Scientist: Which surface does the binder cover? The target is a BON domain-containing protein from the Cyanobacteriota/Melainabacteria group.

Target sequence: MSWLKRLFGLDRPKNAPSFSTQPQPQAQAGATTQQIPPERLGLNGEYDQSGLAKRVALAFDQDPTLDDIDTLYVAQTGSTVVLKGRVPDQQILNKMVSIARGVHGATSVETNQVTIG

Starting binder, a 74-residue minibinder: GYIEVRIERDYKGNYWVDIEVERDDGRDVYIIFKVKKIRLYDVERADPNFGLTEVEIREIKRKIREAIREVLAQ

Co-folded model of the target and the binder:
């Protein structure tokens, strides 16, 4: 259960009050700021290197026509979403692409490694 | 660089696999997927189009096997 919170950003990392002994020269707050690149924005507004991939994956999981699909990967490189694997038909793929393109921070969606059937 | 793999079961009984590959040159790859049944073979091979090396793929597979054993022991 606890790592599901981490995966979807439900359990913020609580750094102990160590802001005095661990130098963090970038005054990064744990709260959401406008300094976070859109593709690194986590599920709870924190900085998350894979925030775009997690938000795409969550969007698929929240869609009742897509949440039964377990043959497809969501990958992220920079602000690019890469879908890879297998989907049952073209309509499902079109829907996944549309959803992924709509996630904040996605600048492109690649599907050249998705197979139908 | 480092590689980290986590697997967690959600309340619906699905397994979420989270793979993080961070490289010293900044070419990081993050892979997330959900499976209904977790098997040692589910993430057998990372595709070269993710930009993963054979060494990285072997390490990912090893960590996936470890993570599967841990989640199934729960």
């Amino acid at each position: 259960m606890s790592w599901l919170k981490r995966l979807f950003g439900l359990d913020r990392p609580k750094n102990a009050p160590s802001f005095s002994t661990q130098p963090q020269p970038q005054a990064q707050a744990g709260a959401t700021t406008q300094q976070i690149p859109p593709e690194r924005l986590g599920l709870n507004g924190e900085y998350d290197q894979s925030g775009l991939a997690k938000r795409v994956a969550l969007a698929f999981d929240q869609d009742p026509t897509l949440d039964d699909i377990d043959t497809l990967y969501v990958a992220q490189t920079g602000s690019t979403v890469v879908l890879k694997g297998r989907v049952p038909d073209q309509q499902i793929l079109n829907k996944m692409v549309s959803i992924a393109r709509g996630v904040h921070g996605a600048t492109s969606v690649e599907t050249n490694q998705v197979t139908i059937g | 660089g480092y590689i980290e793999v986590r697997i967690e079961r959600d309340y619906k009984g699905n397994y979420w696999v989270d793979i993080e590959v961070e490289r010293d040159d900044g070419r990081d790859v993050y892979i997330i997927f959900k499976v209904k049944k977790i098997r040692l073979y589910d993430v057998e091979r990372a595709d070269p189009n993710f930009g993963l090396t054979e060494v990285e793929i072997r390490e990912i597979k090893r960590k996936i096997r470890e993570a599967i054993r841990e989640v199934l022991a729960q």

Colleague: It covers an exposed strand edge, the neighboring helix and the target's N-terminal helix. Binder Y30 and I32, in the third strand, pair backbones with target Q76 and V74, while binder W16 lies against target W3, L4, A57 and D61. Every structure and outcome here is computed by a prediction model, with no binding measurements behind it.

Scientist: The first trial makes two mutations, E to R at position 8 and I to A at position 31. What happens?

Colleague: Predicted affinity falls sharply. In the parent sequence, first-strand E8 touches target L4 and third-strand I31 rests on target Y73. The variant has no reliable placement, so the charge reversal, the smaller hydrophobic side chain or both could be responsible.

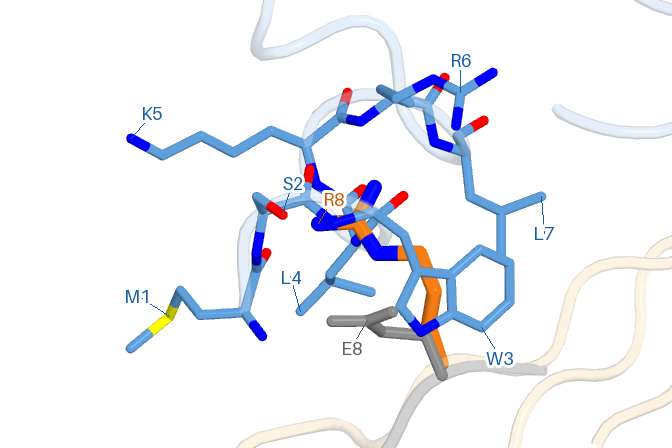
E to R at position 8, overlaid on the earlier pose near target W3, L4 and R6, with the old side chain gray, the new one orange and target residues blue. Each close-up shows one of several predicted models, with close polar atoms joined by dashes; only those that persist from model to model count as bonds in the text.

Scientist: What about V to N at position 35?

Colleague: Predicted affinity holds steady. Either side chain at this third-strand position only grazes target D70, which may be why a polar one is tolerated. Binder A46 gains contact with target Y73, but the parent sequence stays.

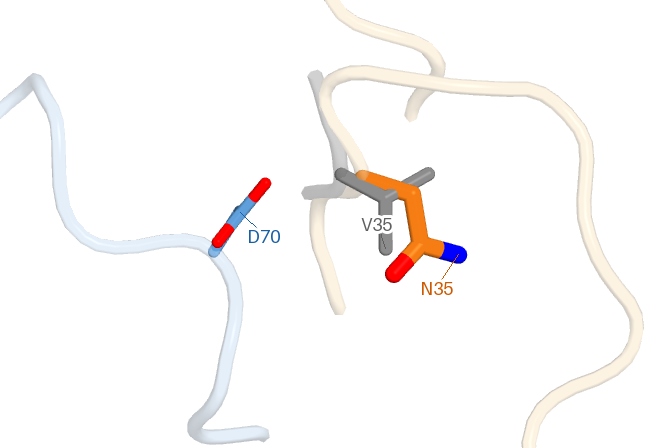
V to N at position 35, beside target D70.

Scientist: And V to D at position 43?

Colleague: Predicted affinity falls. This loop valine only brushes target Y73, and the variant cannot be placed with confidence. So light a contact hardly explains the loss; perhaps the charge disturbs the loop.

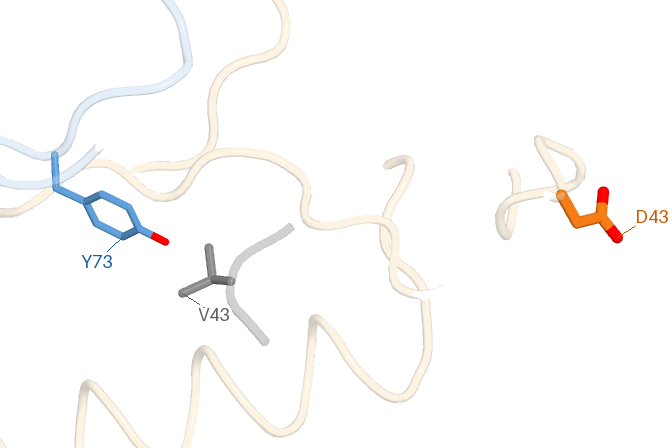
V to D at position 43, overlaid on the earlier pose near target Y73.

Scientist: Suppose we combine D to M at position 10 with K to E at position 37.

Colleague: There is little change in predicted affinity. First-strand D10 sits near target D61, a like charge, whereas methionine skims target L43. Loop position 37 makes no lasting contact either way. The binder shifts, its E8 forming a salt bridge with target K54 and its W16 trading target D61 for K54 and L58. Neither mutation is kept.

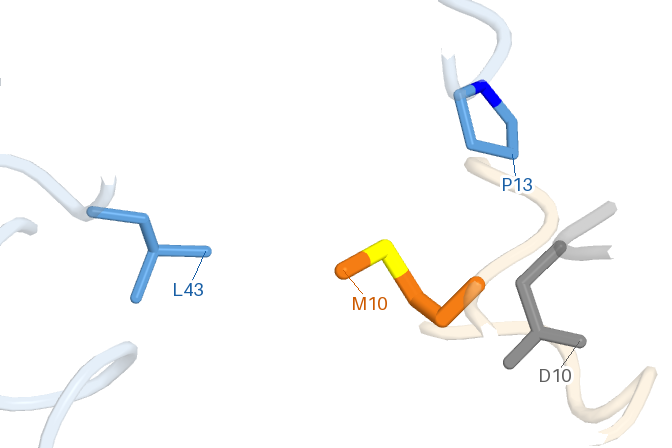
D to M at position 10 near target P13 and L43, with the old binder overlaid on the new pose.

Scientist: How about E to F at position 8 with K to R at position 36?

Colleague: Predicted affinity falls, and the binding pose becomes uncertain. In the parent sequence, E8 touches target L4, while loop residue K36 lies against target D68 and D70, forming a salt bridge with D68. Phenylalanine might seem to suit leucine, and arginine keeps the charge, but both are bulkier. Their effects cannot be separated.

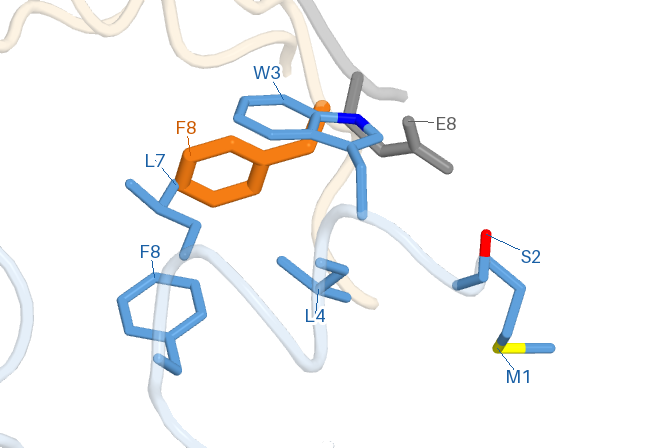
E to F at position 8, overlaid on the earlier pose near target W3, L4, L7 and F8.

Scientist: Does D to N at position 25 matter?

Colleague: Predicted affinity is essentially unchanged. Neither residue makes a steady target contact from this loop, so the charge seems dispensable. We keep the parent sequence.

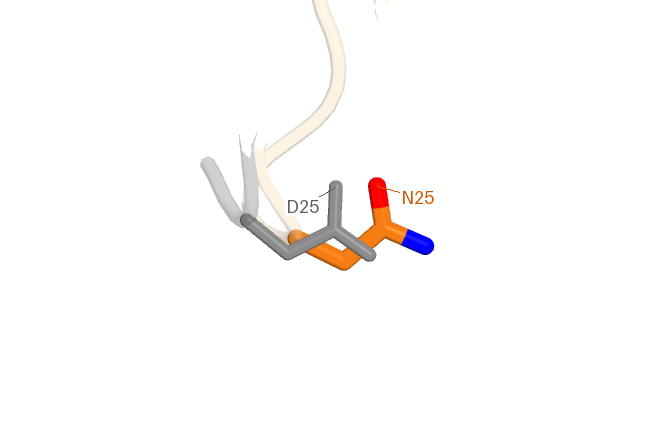
D to N at position 25, with no target residue close enough to show.

Scientist: Next is R to H at position 9 with Y to R at position 30.

Colleague: That brings a steep fall in predicted affinity. First-strand R9 has no steady target contact, but Y30, besides its backbone pairing, hydrogen-bonds to target Q49 and rests against Q49 and S50. The variant has no dependable pose. Arginine might be repelled by nearby target R40, though the histidine could also contribute.

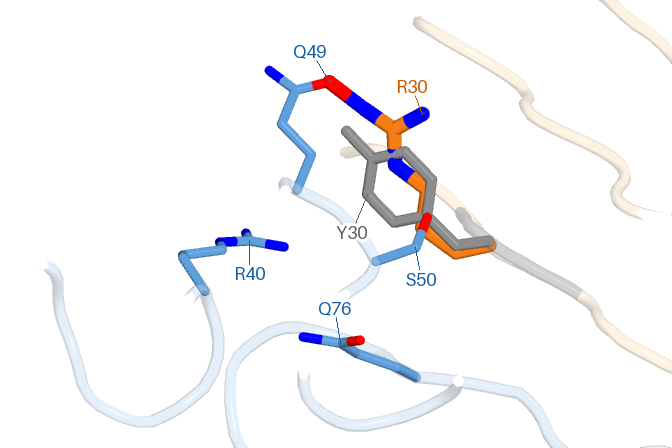
Y to R at position 30, with target R40, Q49, S50 and Q76.

Scientist: What does P to F at position 48 do?

Colleague: Predicted affinity rises. The loop proline has no steady target contact, whereas phenylalanine reaches target Y73. Binder F50 now also meets Y73, and binder N49 gains a backbone hydrogen bond to target K84. Aromatic rings gathering around the tyrosine plausibly bury more nonpolar surface. This becomes the parent sequence.

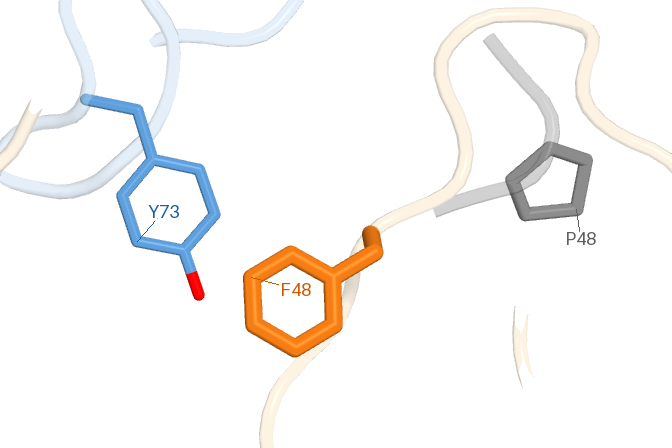
P to F at position 48 beside target Y73, with the old binder overlaid on the new pose.

Scientist: On that background, what about Y to E at position 30 and K to D at position 37?

Colleague: Predicted affinity rises sharply. Glutamate keeps the tyrosine's contacts and backbone pairing, while adding a salt bridge to target R40 and packing against Q76. Binder D18 gains a hydrogen bond to target S50, and binder E20 meets target Q49, though near the like charge of D48. Position 37 still has no steady contact. The salt bridge is the likeliest explanation, but it is not tested alone. Both mutations carry forward.

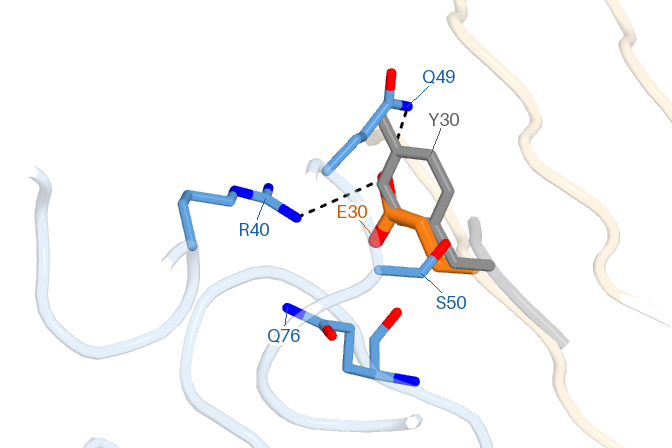
Y to E at position 30, with target R40, Q49, S50 and Q76.

Scientist: Now take I to F at position 31 with F to H at position 48.

Colleague: Predicted affinity falls a long way. Phenylalanine at 31 touches target Y73 and A75, as isoleucine does in the parent sequence, but histidine at 48 loses Y73. Binder E8 also leaves target L4. The more polar ring may undo the aromatic packing, although extra bulk at 31 could matter too.

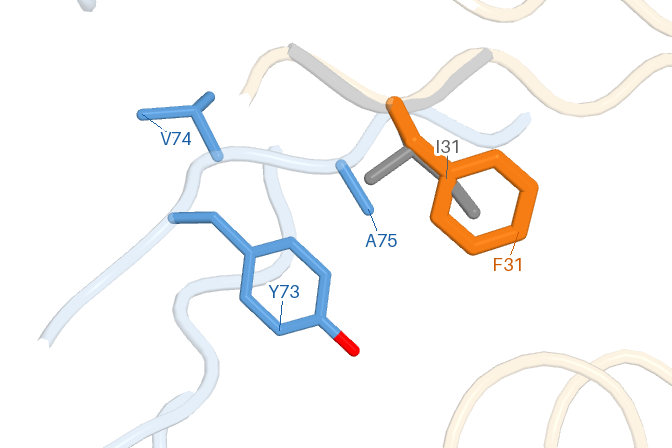
I to F at position 31, with target Y73, V74 and A75.

Scientist: And D to L at position 47 alone?

Colleague: The fall in predicted affinity is large. This loop aspartate lies against target K84 and forms a salt bridge with it; leucine hardly reaches the lysine. Binder K36 also loses target D68, and binder R6 approaches the like charge of target K54. The charge pair probably helps anchor the loop.

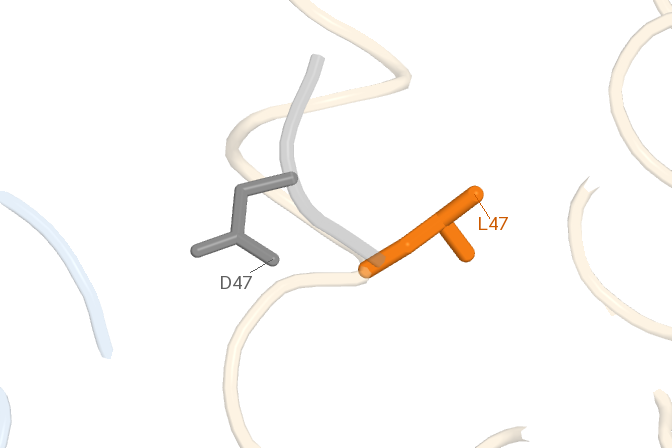
D to L at position 47, with the old binder overlaid on the new pose and no target residue close enough to show.

Scientist: What about F to M at position 33?

Colleague: Here predicted affinity falls. Both side chains reach target Y73 from the third strand, but a flexible methionine may fit it less well than a flat ring. Binder D47 gains a backbone hydrogen bond to Y73, while binder Y41 loses its hydrogen bond there. F33 stays.

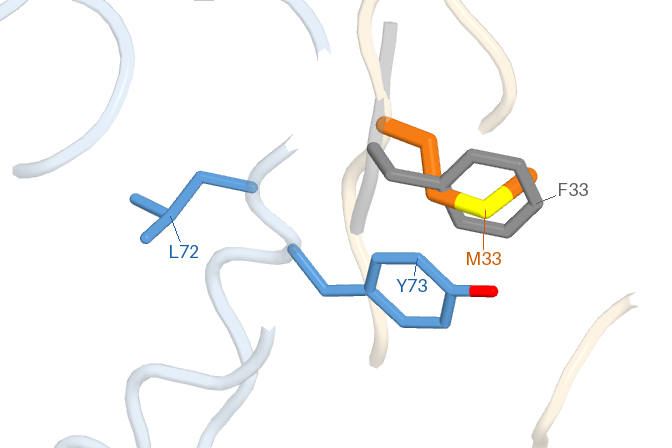
F to M at position 33, with target L72 and Y73.

Scientist: Consider A to G at position 46 with R to K at position 69.

Colleague: Predicted affinity rises with this pair. Loop position 46 only grazes target Y73 before and after, and position 69, in the binder's helix, makes no steady contact. Binder D47 gains a backbone hydrogen bond to Y73 as Y41 loses its own, but that exchange also occurs with methionine at 33, so it does not explain the gain. Glycine may let the loop settle. Both mutations join the parent sequence.

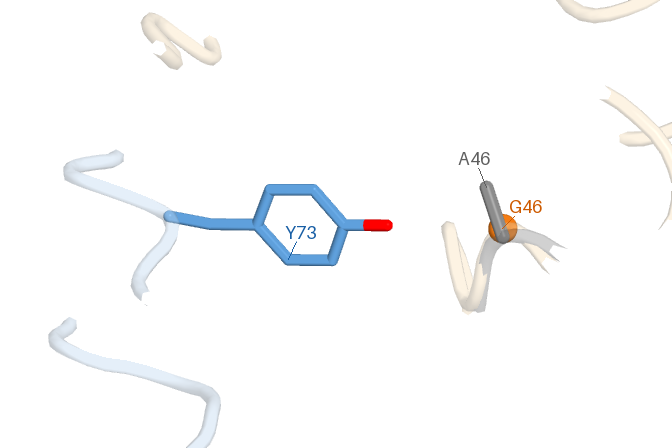
A to G at position 46, beside target Y73.

Scientist: How does E to Q at position 30 fare with F to A at position 48?

Colleague: Predicted affinity falls steeply. Glutamine keeps the backbone pairing, but offers target R40 a neutral hydrogen bond in place of the salt bridge. Alanine no longer reaches target Y73. Either loss, or both, could account for it.

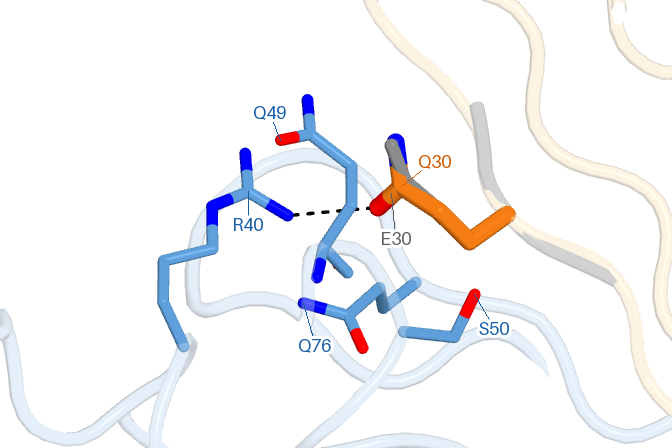
E to Q at position 30, with target R40, Q49, S50 and Q76.

Scientist: And D to F at position 10 with F to E at position 33?

Colleague: Predicted affinity falls heavily, with no trustworthy pose. The pair removes a like charge near target D61, but also swaps the ring against target Y73 for a carboxylate. Given the methionine result, I suspect position 33, without excluding position 10.

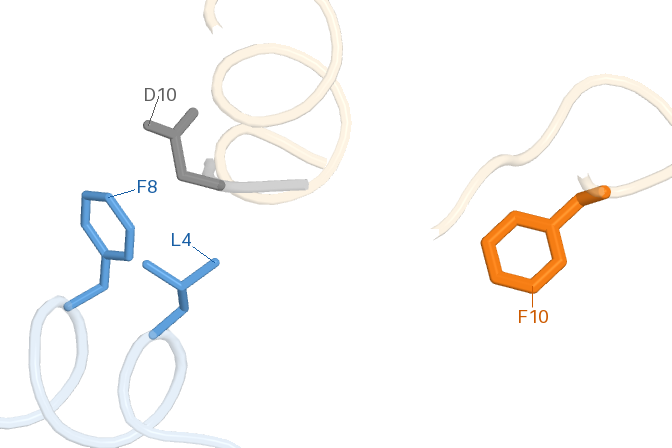
D to F at position 10, overlaid on the earlier pose near target L4 and F8.

Scientist: What about E to D at position 30 with F to L at position 33?

Colleague: Predicted affinity falls. Aspartate keeps the salt bridge to target R40, leucine still touches target Y73, and binder E20 even gains a salt bridge to target K54. The contacts do not explain the loss, though shorter reach or the missing ring might.

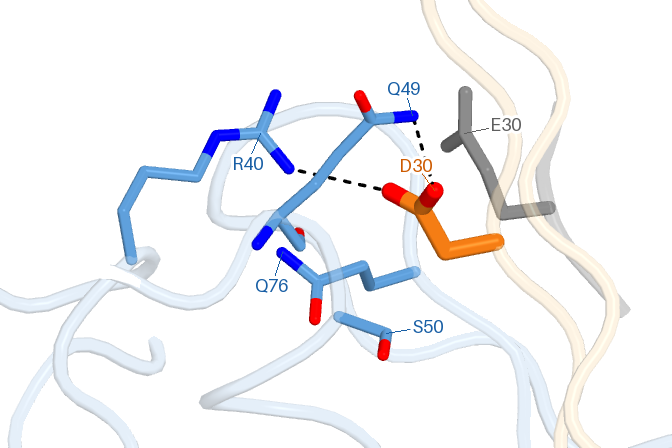
E to D at position 30, with target R40, Q49, S50 and Q76.

Scientist: Which design is best overall?

Colleague: The one carrying E30, D37, G46, F48 and K69. Its predicted affinity is far above the starting binder's, and its interface is modelled with confidence.

Final sequence: GYIEVRIERDYKGNYWVDIEVERDDGRDVEIIFKVKDIRLYDVERGDFNFGLTEVEIREIKRKIREAIKEVLAQ

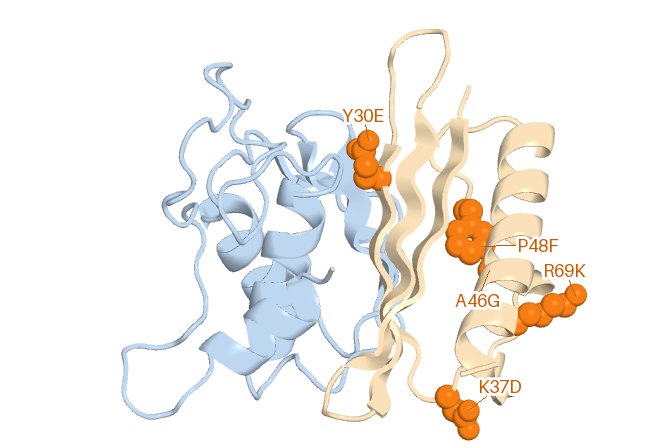
The final complex, with the target pale blue, the binder pale orange and side chains that differ from the start as orange spheres.

Scientist: So what does this target want from a binder?

Colleague: The predictions favor backbone pairing from binder positions 30 and 32 to target Q76 and V74, with binder I31, F33, F48 and F50 surrounding target Y73. They favor acidic side chains on either side, binder E30 for target R40 and binder D47 for target K84. Binder W16 against target W3 and L4, and binder K12 and K34 against target D61, also carry the interface, though no trial tests them. Avoid replacing the rings at 33 and 48 or putting leucine at 47, and be wary of acid at 43. Positive or neutral replacements for E30 also look unfavorable, although that evidence comes only from paired mutations.